User: The target is phage minor tail protein U from Alphaproteobacteria, or possibly one domain of it: MANPDLELQQAVIAALAGDAALMEVVHGVYDSTKASSDGAPWGDQQGYVSLGPEDESEDHHDCFTIEEITVQIDCWSKKPGRVHAKQILRAVRNVLSGAELPLPSFGNVLTELELQRIVPDPEEGVTHGILQFTFEIQVH

The starting design is a 70-residue minibinder: MTIEEKMRALSERYRDFFDSPRLFRFIMRIGEQYMREHGGELSPEELEELARFFERYHERRAERKRRRRR

The two are predicted to dock like this:
Amino acid sequence: MANPDLELQQAVIAALAGDAALMEVVHGVYDSTKASSDGAPWGDQQGYVSLGPEDESEDHHDCFTIEEITVQIDCWSKKPGRVHAKQILRAVRNVLSGAELPLPSFGNVLTELELQRIVPDPEEGVTHGILQFTFEIQVH
Amino acid sequence: MTIEEKMRALSERYRDFFDSPRLFRFIMRIGEQYMREHGGELSPEELEELARFFERYHERRAERKRRRRR
Repeated sequence: MANPDLELQQAVIAALAGDAALMEVVHGVYDSTKASSDGAPWGDQQGYVSLGPEDESEDHHDCFTIEEITVQIDCWSKKPGRVHAKQILRAVRNVLSGAELPLPSFGNVLTELELQRIVPDPEEGVTHGILQFTFEIQVH
Repeated sequence: MTIEEKMRALSERYRDFFDSPRLFRFIMRIGEQYMREHGGELSPEELEELARFFERYHERRAERKRRRRR
């Protein structure tokens, strides 16, 4: 049986990593937060995107099942101020809210932005942007 | 009333429930697939089932949105 959670993760990473505008402002897109002492994820762009926590539930109807997955997208910036973080957040939104994600096994997917927030990070010089998206996936 | 007329009436009745064109299209694709699986013709009972799905889905989504607001 096809796994909508796995296909969604792969589709989100592929869509983000494949977007030229986003990749101009971040070094990479990763499936988990990287250690801040590791220089590799920051690159010359001094920023990266990672997948954060998920929530998953199923909504069963008489003849349909809809899987709902809420995914946090973490956007990290080492550049001073909030401008770079806001650029990353906007680019991610343009990718994920711009078109229906192609999942190989699921032909009907809805993406909704739930939340955008910039929060202080305990590490000096790091700005943490947060996006939450809900994906509604029609499952047979 | 033909099935096409019934689907149009359902989509018009619930359009205000779904104020996003993407959400509306998502739901209508579900209805279209249901119709194809039933040979393109739905009984009155099957149409009521779709109507209950639209209302229940809208209610559940509204509740989810309220829960995320603080």

Where does it sit?

Model: Its second and third helices lie across the target's strands and loops. The target offers hydrophobic Phe64, Ile66 and Leu110, a loop from His61 to Phe64, and many acidic side chains. All structures and binding effects here are computed, not measured.

User: The binder's Ile30, in helix 2, rests against target Phe64, Ile66 and Gln138. Is I30V predicted to give a stronger binder, a weaker binder or no change?

Model: A stronger binder, in the prediction, so this variant becomes the reference, the design that edits are made on and judged against. Valine keeps target Phe64 and Gln138 but leaves Ile66. The smaller side chain may let the helix settle more comfortably.

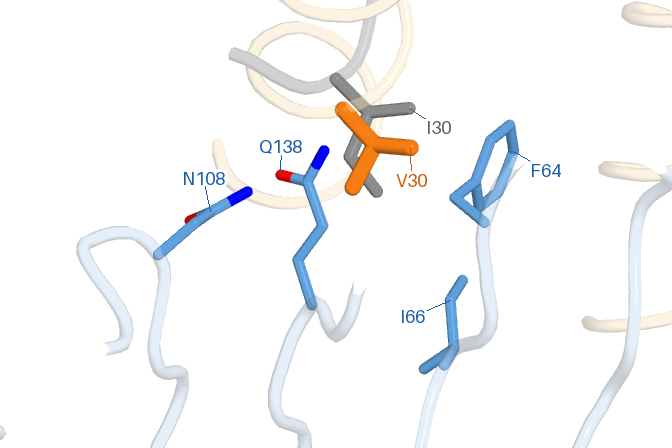
I30V, with the old side chain gray, the new one orange, and target Phe64, Ile66, Asn108 and Gln138 blue. Dashes in these pictures mark polar contacts in a single prediction; the text goes by what most predictions agree on, which may be fewer bonds.

User: Binder Glu37, in helix 2, grazes target His140. How would binding shift with E37K?

Model: It is predicted to weaken sharply. Lysine only brushes target Cys63, and such marginal contacts don't explain the drop.

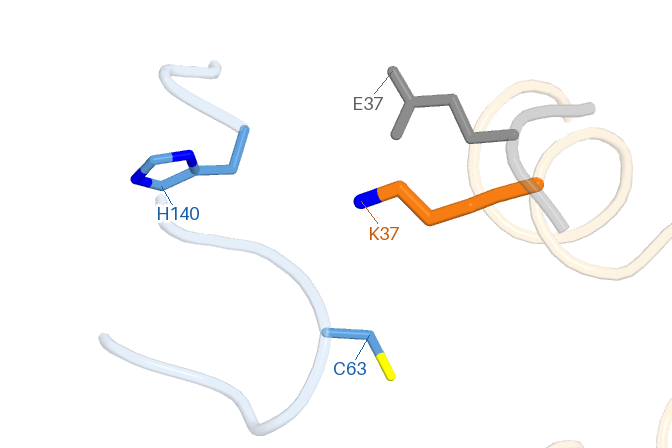
E37K with target Cys63 and His140.

User: Binder Ile27, also in helix 2, just reaches target Ile66. True or false: I27E would boost predicted affinity.

Model: False; computed affinity falls steeply. Glutamate finds no lasting partner on the target. A charge is probably costly beside this hydrophobic patch.

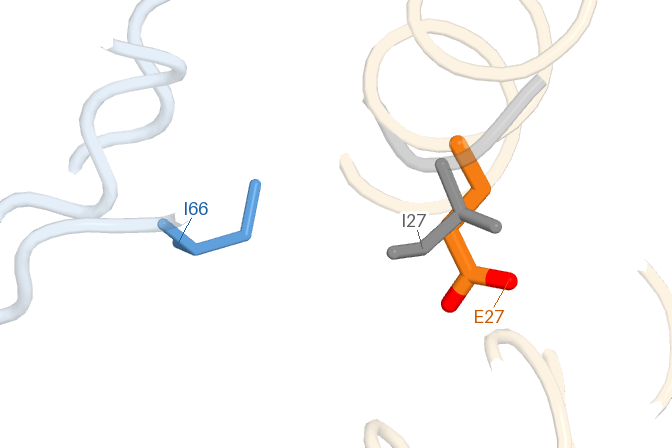
I27E with target Ile66.

User: Binder Arg29, in helix 2, forms a salt bridge with target Glu100 and hydrogen-bonds to Asn108. Binder Phe54, in helix 3, skims target Phe64. Would a variant with R29H and F54Y bind less well than the reference?

Model: Yes, it is expected to bind far less well. Histidine leans on target Asn108 without either polar link, and tyrosine has no stable target contact. This variant alone cannot apportion the blame.

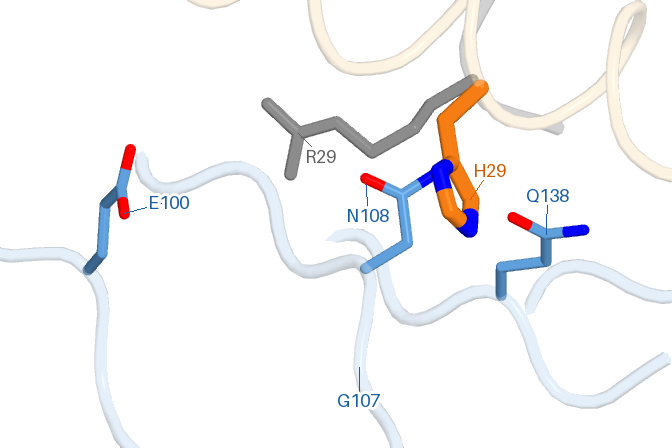
R29H with target Glu100, Gly107, Asn108 and Gln138.

User: Binder Tyr34, in helix 2, lies against target His61, Cys63 and Phe64. Binder Arg61, in helix 3, pairs with target Glu112 and Glu136. Where does Y34R plus R61H belong: stronger, weaker or unchanged?

Model: Predicted binding is much weaker. The new arginine retains target Cys63 and Phe64, while the histidine replaces the salt bridges with a hydrogen bond to target Glu112. Lost charge pairing, lost aromatic packing or both could be responsible.

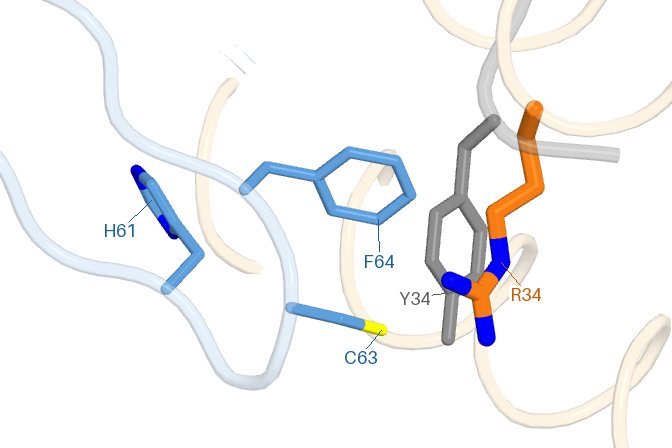
Y34R with target His61, Cys63 and Phe64.

User: Binder Phe26, in helix 2, nestles among target Ile66, Asn108, Val109, Leu110, Glu136 and Ile137. What would F26L do to binding?

Model: Predicted binding weakens greatly. The variant cannot be placed reliably on the target, so its contacts are unknown. Leucine may be too small to replace the broad ring.

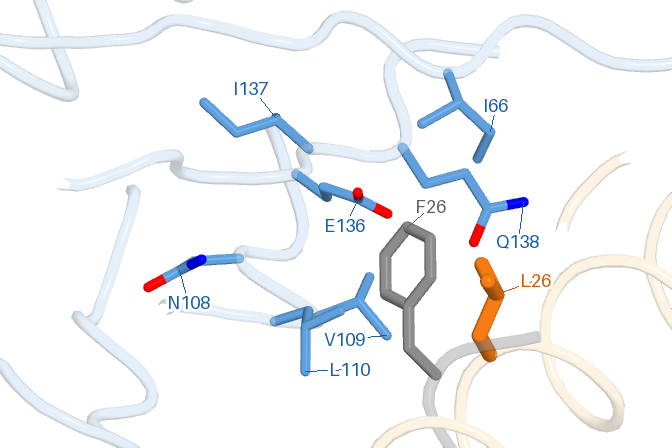
F26L with target Ile66, Asn108, Val109, Leu110 and Glu136.

User: Binder Met7, in helix 1, has no regular target contact, while Arg22, in helix 2, touches target Gly98 and Leu110. True or false: M7Q with R22A would raise affinity.

Model: False; modelled affinity drops a long way. Glutamine stays off the target too, and alanine hardly reaches target Leu110. Lost packing is plausible, though an effect of M7Q on the binder's fold cannot be excluded.

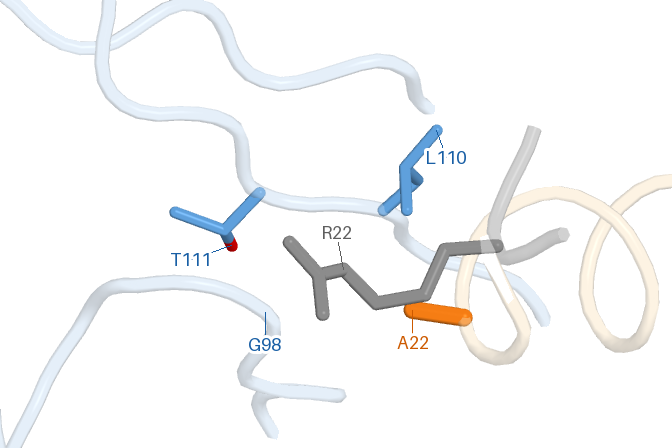
R22A with target Gly98, Leu110 and Thr111.

User: Would F54Y alone, at the ring that skims target Phe64, bind less well than the reference?

Model: Yes, far less well by prediction, so this edit is harmful even without R29H. The light target contact disappears. Perhaps the added hydroxyl fits poorly in nonpolar surroundings.

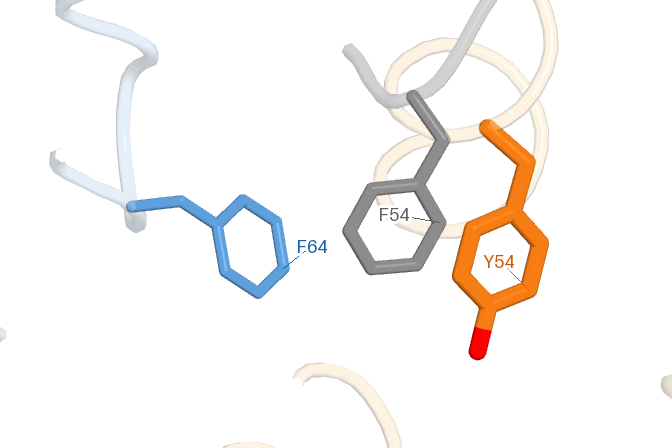
F54Y with target Phe64.

User: Binder Arg60, in helix 3, makes a salt bridge with target Asp59. Sort R60K: stronger, weaker or no change?

Model: Weaker, as modelled. Lysine keeps the charge but loses the bridge, scarcely meeting target Asp59. Arginine's reach and broad hydrogen-bonding tip probably matter.

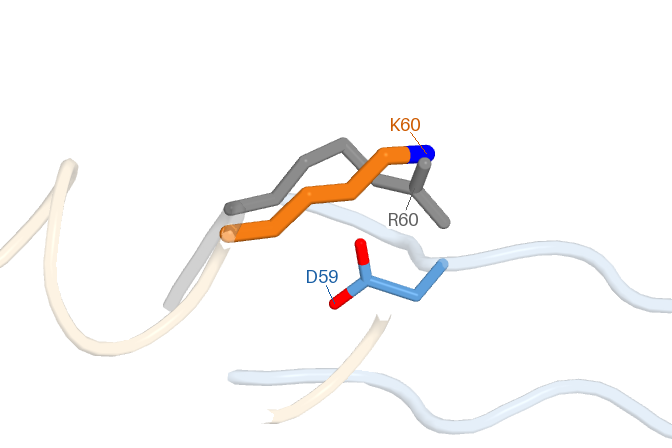
R60K with target Asp59.

User: Back at binder Arg29, the partner of target Glu100 and Asn108, how would binding respond to R29Y?

Model: It is expected to weaken substantially. Tyrosine lies against target Asn108 and Gln138 but, like histidine, loses the salt bridge and hydrogen bond. Packing alone seems a poor substitute.

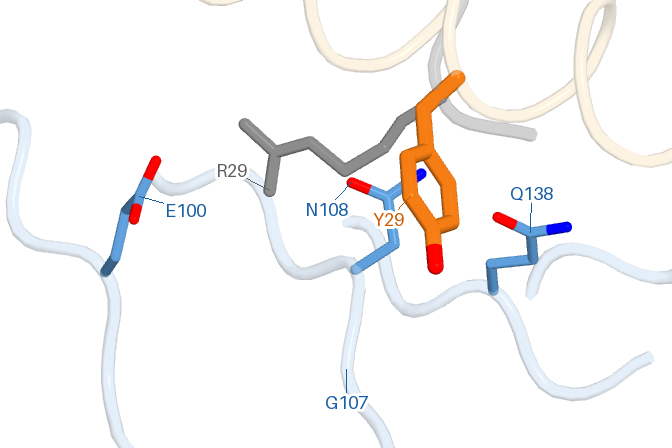
R29Y with target Glu100, Gly107, Asn108 and Gln138.

User: Binder Gln33, in helix 2, hydrogen-bonds to target Gln138 and His140. True or false: Q33K would improve affinity.

Model: False; predicted affinity is far lower. Lysine makes neither bond, and binder Phe26 loses its backbone hydrogen bond to target Asn108. An amide can both donate and accept hydrogen bonds, which may suit this spot better than lysine, a donor only.

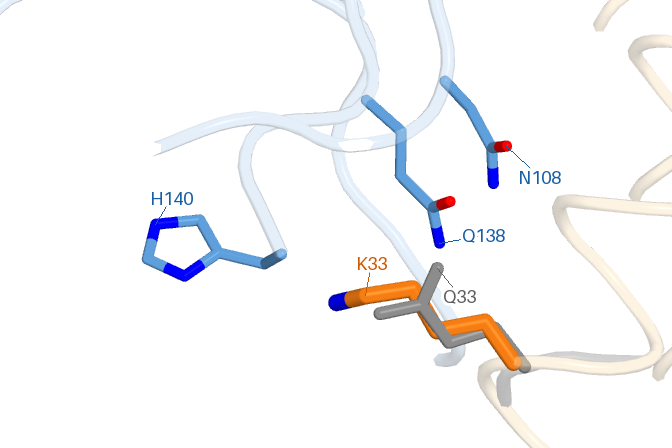
Q33K with target Asn108, Gln138 and His140.

User: Binder Phe53, in helix 3, covers target Asp59, His60, His61, Phe64 and Ile66, and binder Ile27 grazes that same Ile66. Would I27M with F53R bind less well than the reference?

Model: No, it is predicted to bind about as well, and the reference stays. Arginine lies along target His61, Cys63 and Phe64, while methionine brushes target Phe64 and Ile66. Position 53 may not need a ring, although the edits could offset each other.

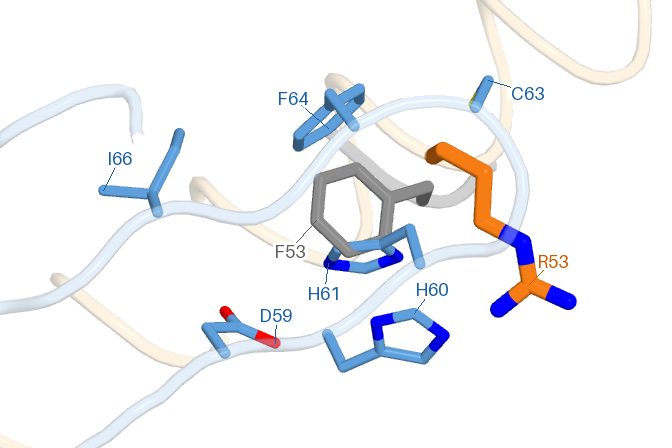
F53R with target Asp59, His60, His61, Cys63, Phe64 and Ile66.

User: Binder Phe26 spans the target strands from Leu110 to Ile66. Which bin takes F26Y: stronger, weaker or unchanged?

Model: Much weaker, in the prediction. Tyrosine gains a hydrogen bond to the backbone of target Glu136 but loses Ile66 and Ile137. Together with the leucine result, this suggests a close fit to phenylalanine's shape.

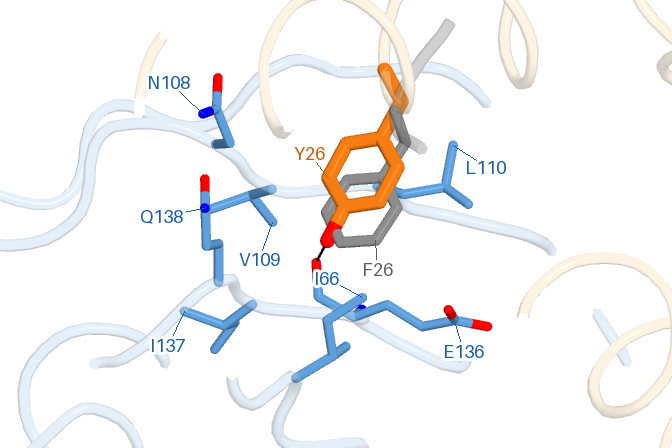
F26Y with target Ile66, Asn108, Leu110, Glu136 and Ile137.

User: Binder Arg68, near the end of helix 3, pairs with target Glu68 and hydrogen-bonds to Thr70. How would R68P shift binding?

Model: Computed binding weakens severely. Proline holds no persistent contact with the target. It removes a charge pair and, lacking a backbone NH, may also disrupt the helix end.

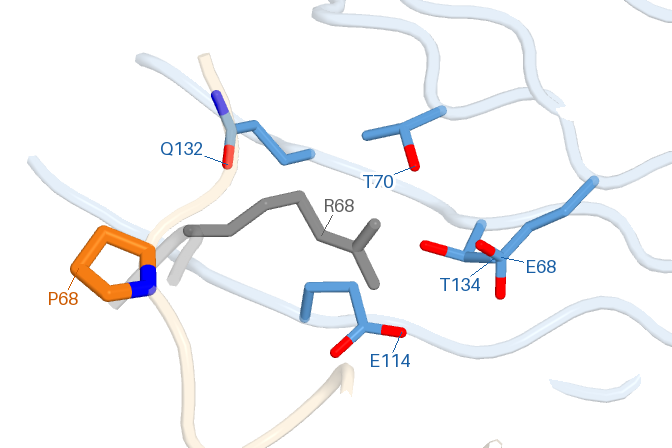
R68P with target Glu68, Thr70 and Glu114.

User: Binder Tyr57, in helix 3, touches target Asp59 and Ile66 and hydrogen-bonds to Glu136, while binder Glu37 grazes target His140. True or false: E37W with Y57F would boost affinity.

Model: False; expected affinity falls heavily. Tryptophan meets target Cys63, and phenylalanine touches only target Glu136, without the hydrogen bond. The missing hydroxyl may matter, but so may losing Glu37, since E37K also fares badly.

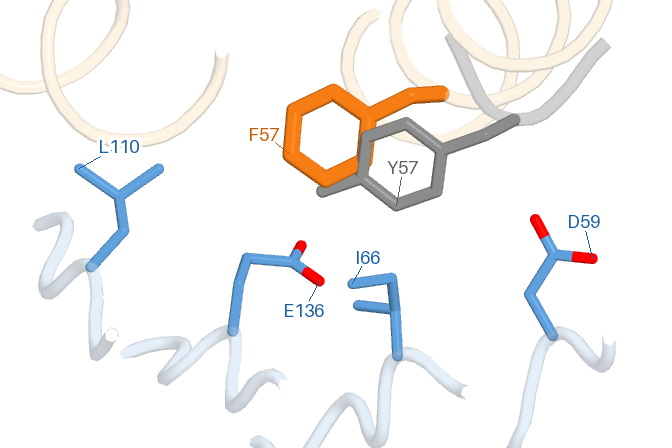
Y57F with target Asp59, Ile66, Leu110 and Glu136.

User: Binder Phe53 still covers target Asp59, His60, His61, Phe64 and Ile66. Would the F53H variant bind less well than the reference?

Model: No, it is predicted to bind better and becomes the reference, keeping I30V. Histidine sits along target His61, Asp62, Cys63 and Phe64. Nearby, binder Leu50 gains target Cys63, and binder Phe54 settles onto target Phe64. A smaller, polar side chain probably suits this loop.

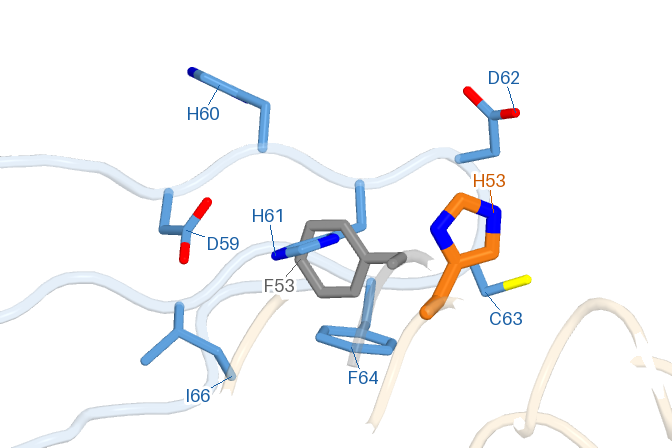
F53H with target Asp59, His61, Asp62, Cys63 and Phe64.

User: Binder His53 now lies along that loop, and binder Glu49, a helical turn away, sits near the similarly charged target Asp62. Is E49K with H53N stronger, weaker or no different?

Model: Stronger, as modelled, and both edits are kept. Lysine rests against target Asp62 and Cys63. Asparagine touches target His61, Cys63 and Phe64 and hydrogen-bonds to the backbone of Asp62 and Cys63. Relief of charge repulsion and the new bonds could both help, but neither edit is tested alone.

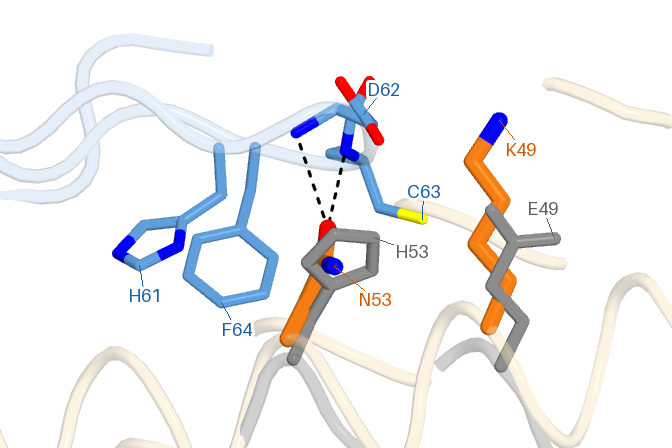
H53N and E49K with target His61, Asp62, Cys63 and Phe64.

User: Which design comes out best overall?

Model: The one carrying I30V, E49K and F53N relative to the start. It is predicted to bind far better than the starting design, with a confidently modelled interface: MTIEEKMRALSERYRDFFDSPRLFRFIMRVGEQYMREHGGELSPEELEKLARNFERYHERRAERKRRRRR

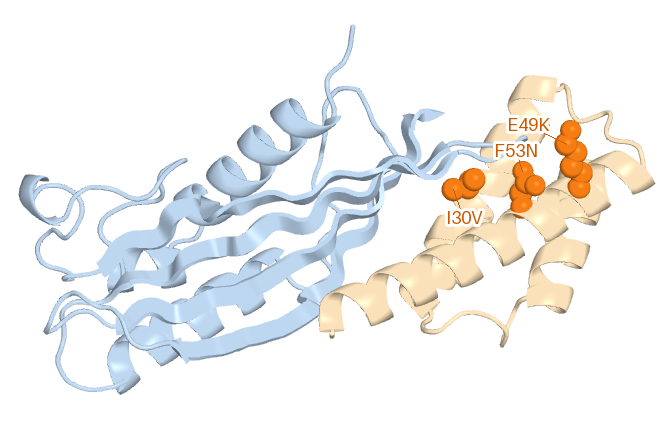
The final complex, with the target pale blue, the binder pale orange and side chains that differ from the start as orange spheres.

User: What does this target want from a binder?

Model: The predictions favor a closely fitted hydrophobic center: binder Phe26 against target Ile66 and Leu110, and binder Val30, Leu50, Phe54 and Tyr57 around target Phe64. Beside the target's loop, they favor a compact polar residue at binder position 53, at best asparagine bonding to the backbone, accompanied by lysine at 49.

Around that center, they favor binder Gln33 for target Gln138, and arginines at binder positions 29, 60 and 68 for target Glu100, Asp59 and Glu68 respectively. Binder Arg61, Arg64, Lys65 and Arg69 add modelled salt bridges along the acidic strands.

They argue against putting glutamate at binder position 27, lysine at 33 or proline at 68. Positive charge does not help everywhere on this acidic target, as E37K shows. Nor is a similar side chain a safe choice: F26L, F26Y, F54Y and R60K all lower predicted binding.